Q: The target is cytochrome c553 from Xanthomonadales, and the starting design is a 91-residue minibinder.

Target: MAQNDAGPRPARLGLCAACHGEAGMGQAAGAPNLAGQREDYLRLALREYRDGRRAIPLMRAAIGPISEAELDQLAHWYSQQTPATAKDKP

Starting design: SNNVSKEDLVEFTELLLRLHSLLYAGEKNSEEAKSLRRQIESFFRRKKIKSIPLKGAGLSLEISEESFKKSGGNNKEKIRILILVAISMLQ

The predicted pose of the binder on its target:
């Protein structure tokens, strides 16, 4: 059986999917779409939340329990999702 | 008005996100999930909050220690709804 391009489902996906959906289409107020964003951009943004350069308390709280390796896996997962139309843009 | 600060709401939402992650992964009966449910229950006593009114995203909900215990914190979809409404209030 073939695996999808995003690799195995990350164990911590539920932290992100609550607001961004499994496929990266934002579902909470203020939650941007992640689908198809560049992997290096997603990793940088997550790092900026973690070190406080992006001052969004909820995002820092959400990624707090996630290891660097798990954050990389999540960035890869979302970078491989197919983006939707601009109507769902935050 | 309720005595729930924005900082308290952020802390509550963080606990819900951690629990949601475990439920999403199918680990509702793990020791970590049990510990998180206890932490959510104790949050109300620790912060001296009787209930949290959650209004947003077209919904109006109220969650207390008692109502959280009644739901058992085992339902991924119910936890996700709480998260979504809480986030709309934090925007």

How does this design sit on the target?

A: The predictions give it no reliable placement. All structures and outcomes discussed here are computed, and none comes from an experiment.

Q: The first step is H20F, in the binder's first helix. What happens?

A: Predicted binding is essentially unchanged. Phe20 rests against target Gly14 and Ala18, small residues that can accommodate a flat ring. There is no dependable histidine pose for comparison, and His20 stays.

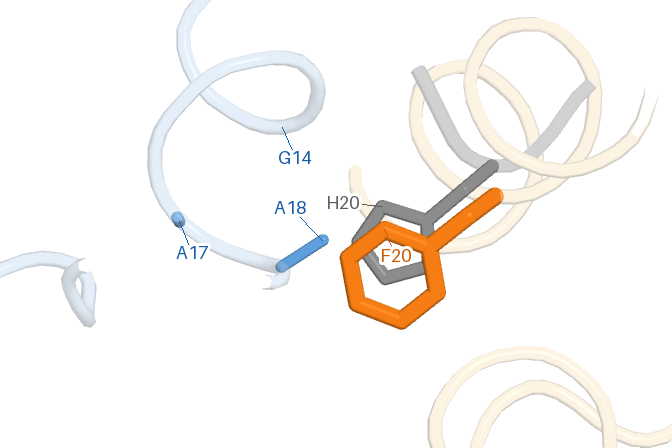
H20F is shown with the old side chain in gray, the new one in orange, and target Gly14, Ala17 and Ala18 in blue. Each close-up shows one of several predicted models, with close polar atoms joined by dashes; the text counts only contacts that most of the models share.

Q: What about Y24D, one turn along that helix?

A: It is predicted to impair binding. A large aromatic side chain becomes a short, charged one, but neither version is placed reliably enough to show why that matters.

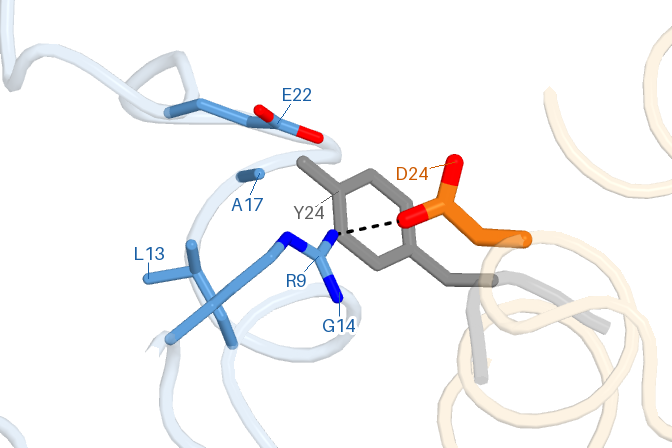
Y24D is shown with target Arg9, Leu13, Gly14, Ala17 and Glu22.

Q: And Q91F, at the binder's C-terminal tip?

A: Predicted binding is reduced. This loop position trades a polar amide for a hydrophobic ring, and without a settled pose the cause remains open.

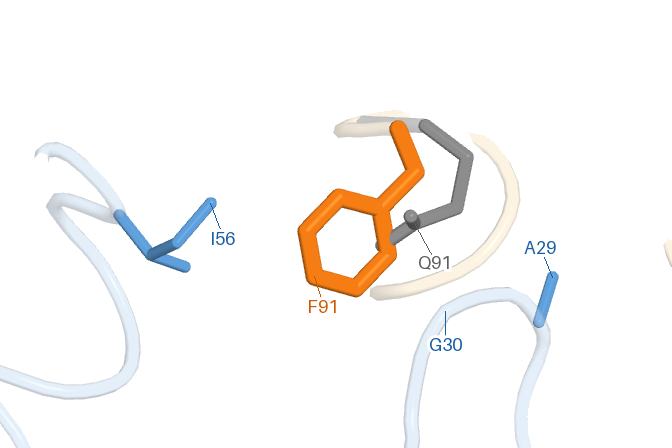
Q91F appears beside target Ala29, Gly30 and Ile56.

Q: How does L17F in the first helix fare?

A: The variant is predicted to bind worse. Phenylalanine is bulkier and more rigid than leucine, though there are no trustworthy contacts to interpret. The starting sequence remains the best design so far.

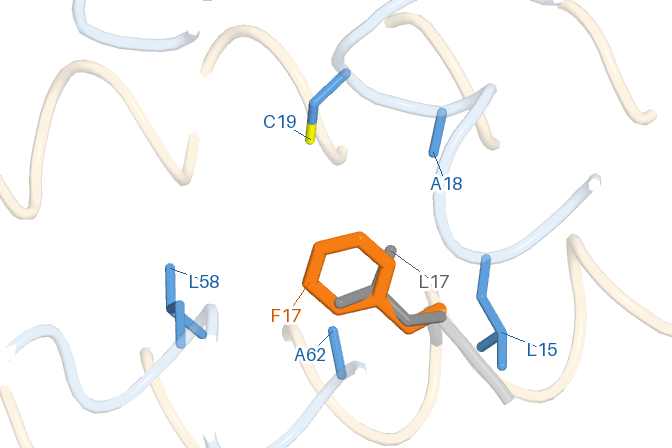
L17F is drawn with target Leu15, Ala18, Cys19, Leu58 and Ala62.

Q: What does L22Y do in the same helix?

A: It is predicted to improve binding, and it is carried forward. The binder now takes a defined position, with Tyr22 against target Arg12. An aromatic ring can lie along arginine's flat, charged end, which may help anchor the helix.

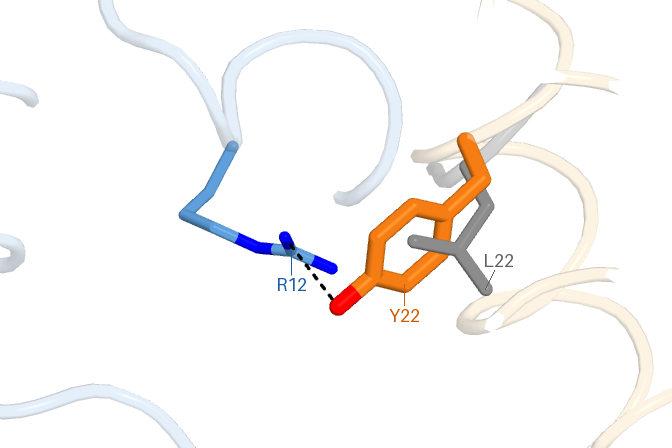
L22Y appears beside target Arg12.

Q: With Tyr22 in place, what about S21A next door?

A: Predicted binding is reduced, so serine stays. Binder Ser21 hydrogen-bonds to target Arg12 and touches target Leu15, whereas the alanine variant has no clear placement. In this particular sequence, the hydroxyl may help hold the pose.

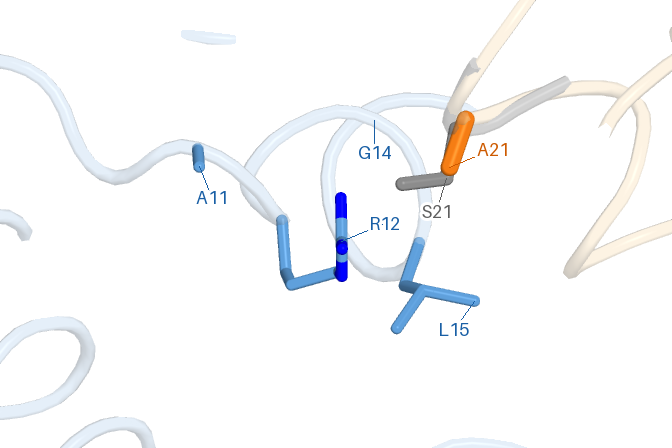
S21A is shown with target Ala11, Arg12, Gly14 and Leu15.

Q: And E14A, earlier in the helix?

A: This substitution is predicted to strengthen binding greatly, and it is kept. Both glutamate and alanine touch target Ala61, but now binder Val10 also meets target Pro57, and binder Arg18 meets target Pro65. Replacing a long, charged side chain with a methyl group probably lets the helix settle onto this nonpolar patch.

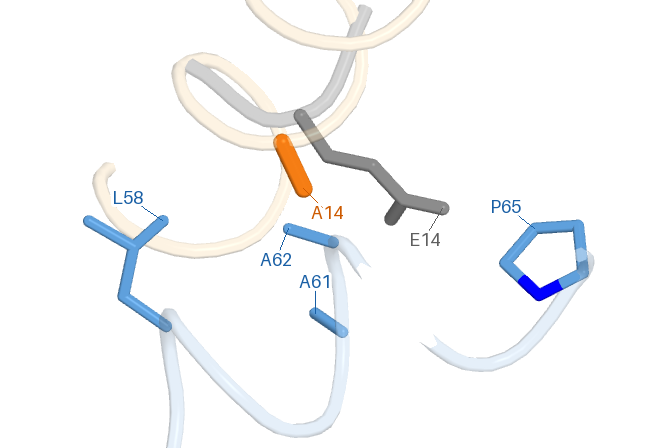
E14A is drawn with target Leu58, Ala61, Ala62 and Pro65.

Q: What does S21A do now that the binder has Ala14?

A: This time it is predicted to be advantageous, and it joins L22Y and E14A in the best design so far. Ala21 gives up serine's hydrogen bond but lies against target Arg12 and Leu15, while binder Ile87 gains contact with target Ala28. The two backgrounds differ only by E14A, so a better-seated helix may favor a small, nonpolar helix former over the hydroxyl.

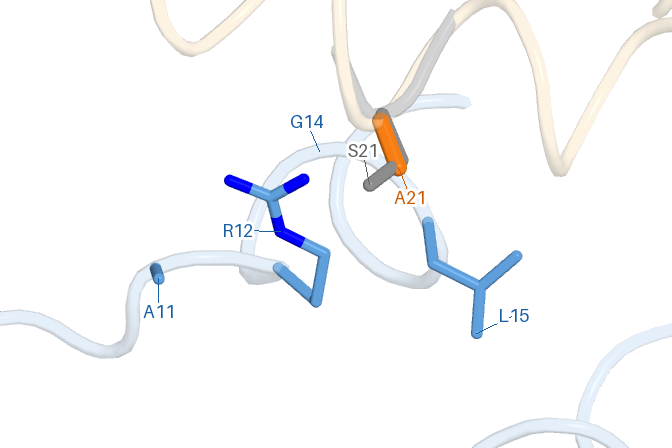
S21A appears among target Ala11, Arg12, Gly14 and Leu15.

Q: And L17F on this updated design?

A: Predicted binding is sharply reduced. Binder Leu17 rests on target Leu58, and phenylalanine additionally reaches target Cys19 and Ala62. However, binder Ile87 loses target Ala28. The larger ring may act as a wedge, touching more locally while disturbing the fit elsewhere.

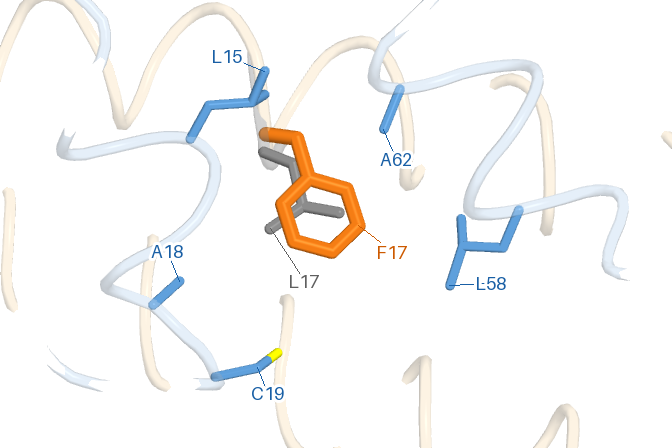
L17F is shown among target Leu15, Ala18, Cys19, Leu58 and Ala62.

Q: What comes of H20N?

A: It is predicted to be very damaging. Asparagine preserves the hydrogen bond from binder His20 to the backbone of target Gly14, but loses the ring's packing against target Gly14 and Ala18. Binder Arg80 also loses its hydrogen bond to the target Ala18 backbone, although binder Ile87 picks up target Cys19. Since phenylalanine is tolerated in the starting design, the ring seems the important feature.

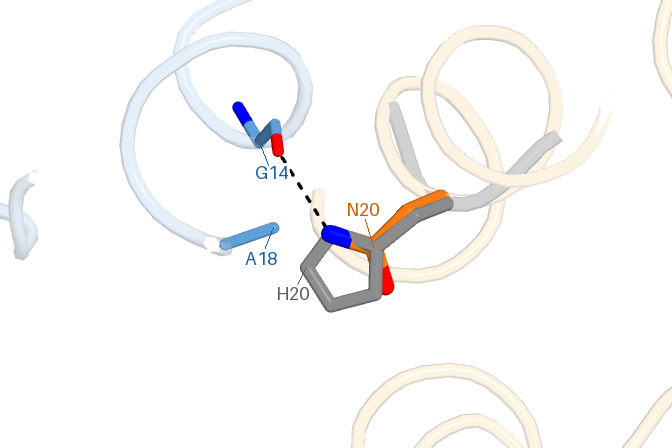
H20N is drawn beside target Gly14 and Ala18.

Q: How about Q91I?

A: It is predicted to weaken binding. Binder Gln91 touches target Ala29 and hydrogen-bonds to its backbone. Isoleucine retains only the packing, and binder Ile87 parts from target Ala28. Together with Q91F, this suggests that strongly hydrophobic side chains suit the tip poorly.

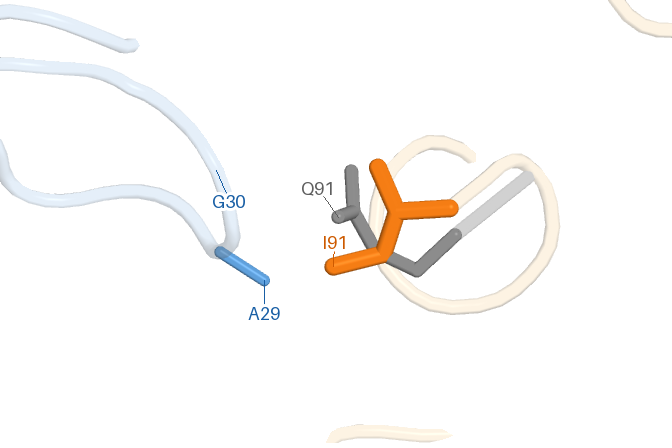
Q91I appears with target Ala29 and Gly30.

Q: What is the effect of Y24N?

A: The variant is predicted to bind much worse. Binder Tyr24 spreads over target Leu13, Gly14 and Ala17 and hydrogen-bonds to target Glu22. Asparagine forms hydrogen bonds to the target's Arg9, Glu22 and Gly14 backbone, and binder Ile87 gains target Cys19, but of tyrosine's packing partners only Gly14 remains. Extra polar bonds, which must compete with water, apparently cannot replace the ring's coverage.

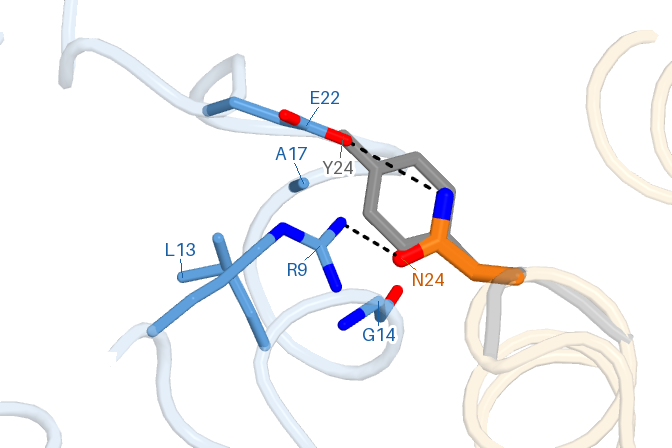
Y24N is shown with target Arg9, Leu13, Gly14, Ala17 and Glu22.

Q: And A21E?

A: Predicted binding is greatly reduced. Glu21 keeps alanine's contacts with target Arg12 and Leu15 and adds a salt bridge to that arginine, while binder Arg18 gains a hydrogen bond to the target Ala61 backbone. Yet target Arg12 loses its hydrogen bond and packing with binder Tyr22, along with its salt bridge to binder Glu27. The new charge seems to draw the arginine out of a better arrangement.

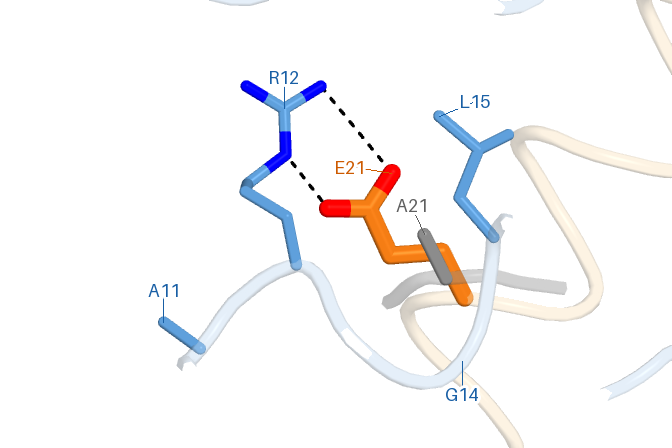
A21E is drawn with target Ala11, Arg12, Gly14 and Leu15.

Q: What happens with Y24R?

A: It is predicted to impair binding severely. Tyrosine's packing and its hydrogen bond to target Glu22 give way to an uncertain placement of the whole binder. Arginine could in principle pair with that glutamate, but like aspartate and asparagine it lacks the aromatic ring this position appears to need.

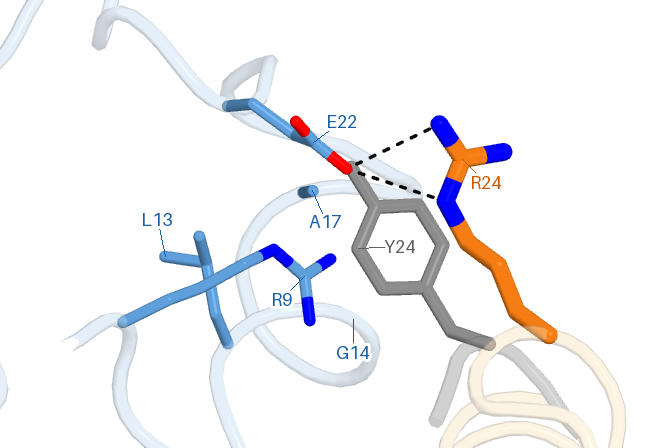
Y24R appears among target Arg9, Leu13, Gly14, Ala17 and Glu22.

Q: How does Q91H compare?

A: It is predicted to be tolerated, with no clear gain, so glutamine stays. Histidine loses the backbone hydrogen bond to target Ala29 but touches both that residue and target Gly30. The bond therefore looks dispensable when another polar side chain fits there.

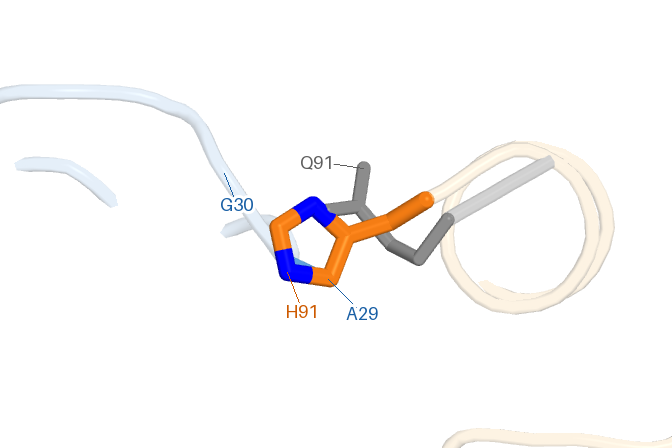
Q91H is shown beside target Ala29 and Gly30.

Q: What about E27I, in the loop after the first helix?

A: This is predicted to weaken binding substantially. Binder Glu27 forms a salt bridge with target Arg12, whereas isoleucine finds no lasting partner on the target. Binder Tyr22 also stops packing against that arginine, though binder Ala21 gains target Gly14. The glutamate probably both attracts the arginine and positions it for the tyrosine.

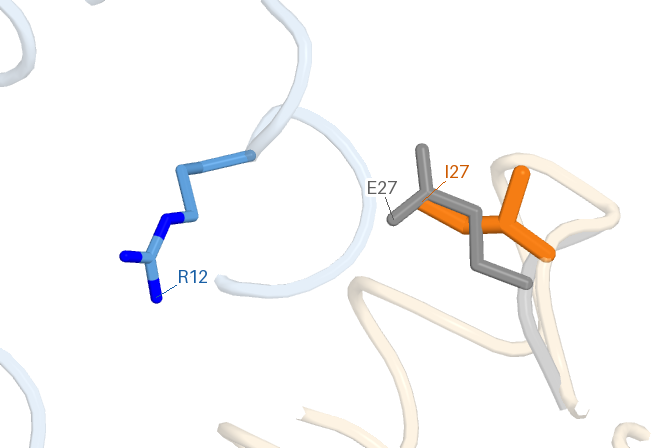
E27I is drawn with target Arg12.

Q: And V10W, near the start of the first helix?

A: The design is predicted to bind far worse. Binder Val10 sits against target Pro57 and Leu58, and tryptophan keeps both while adding target Ala61. The contacts alone do not explain the loss, although so large a ring may be hard to accommodate.

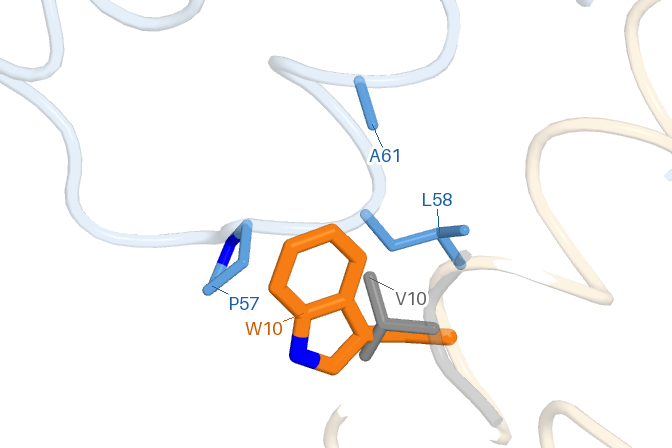
V10W appears with target Pro57, Leu58 and Ala61.

Q: What does the loop substitution N75S do?

A: Predicted binding is about unchanged, and the substitution is not retained. Neither asparagine nor serine makes a persistent contact with the target, which fits the indifference.

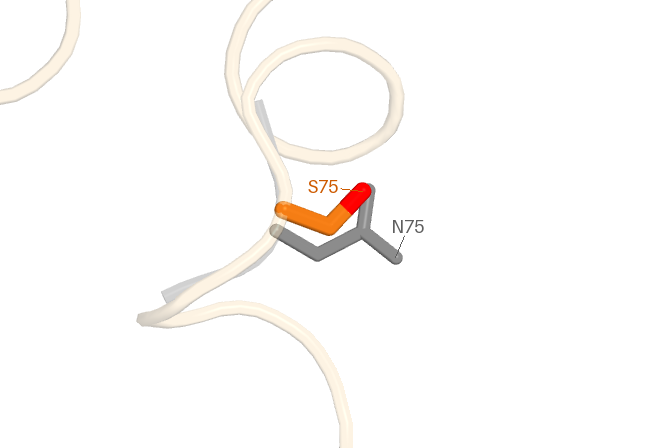
N75S is shown with no target residue near enough to draw.

Q: And R18V, back in the first helix?

A: It is predicted to impair binding. Binder Arg18 lies against target Pro65, while the shorter valine only grazes target Leu15, Ala62 and Pro65. Binder Tyr22 also loses its hydrogen bond to target Arg12. Arginine's long stem probably supplies reach that valine lacks.

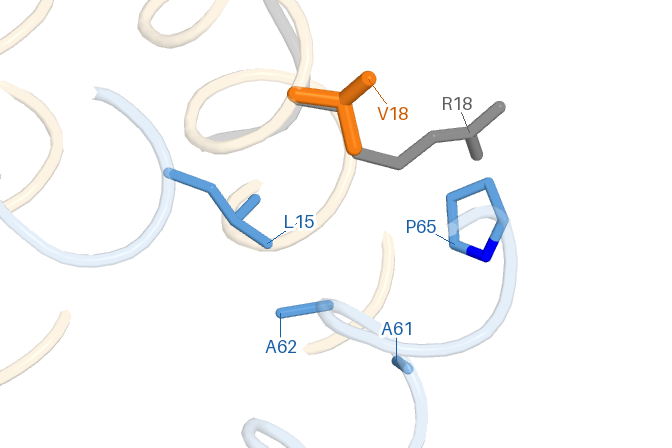
R18V is drawn with target Leu15, Ala61, Ala62 and Pro65.

Q: Which design is best overall?

A: The one combining E14A, S21A and L22Y. It is predicted to bind far better than the starting design, and its interface is modelled with confidence.

Its sequence is: SNNVSKEDLVEFTALLLRLHAYLYAGEKNSEEAKSLRRQIESFFRRKKIKSIPLKGAGLSLEISEESFKKSGGNNKEKIRILILVAISMLQ

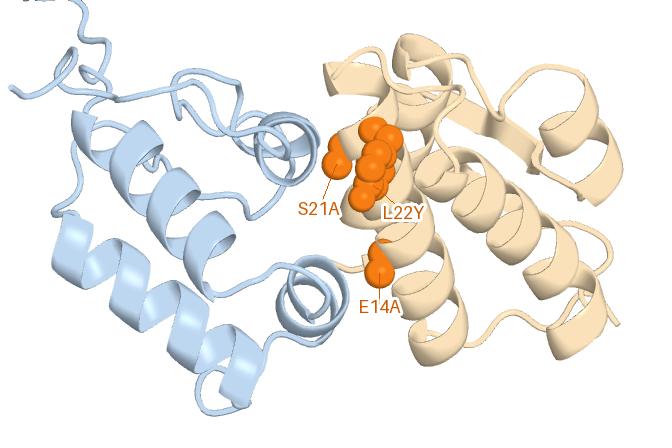
The whole final complex is shown with the target in pale blue, the binder in pale orange, and side chains that differ from the start as orange spheres.

Q: What does this target want from a binder?

A: The predictions favor a first helix that fits closely against a mostly nonpolar surface. Binder Val10, Thr13, Ala14 and Leu17 cover target Pro57, Leu58 and Ala61 with small or medium side chains, while the longer binder Arg18 reaches target Pro65. Rings are favored at binder positions 20 and 24, over target Gly14 and its neighbors.

Target Arg12 is best met by a group of binder residues: a small Ala21 once Ala14 is present, an aromatic Tyr22 that packs and hydrogen-bonds, and an acidic Glu27. From the binder's fourth helix, Arg80 hydrogen-bonds to the target Ala18 backbone, and the hydrophobic Ile83, Leu84 and Ile87 cover target Ala18, Ala28 and Leu58. Glutamine or histidine suits binder position 91.

On the binder, the predictions argue against bulky rings at positions 10 and 17, glutamate at 14 or 21, valine at 18, and strongly hydrophobic residues at 27 or 91. They also disfavor giving up the rings at 20 and 24, even when hydrogen bonds are kept or gained.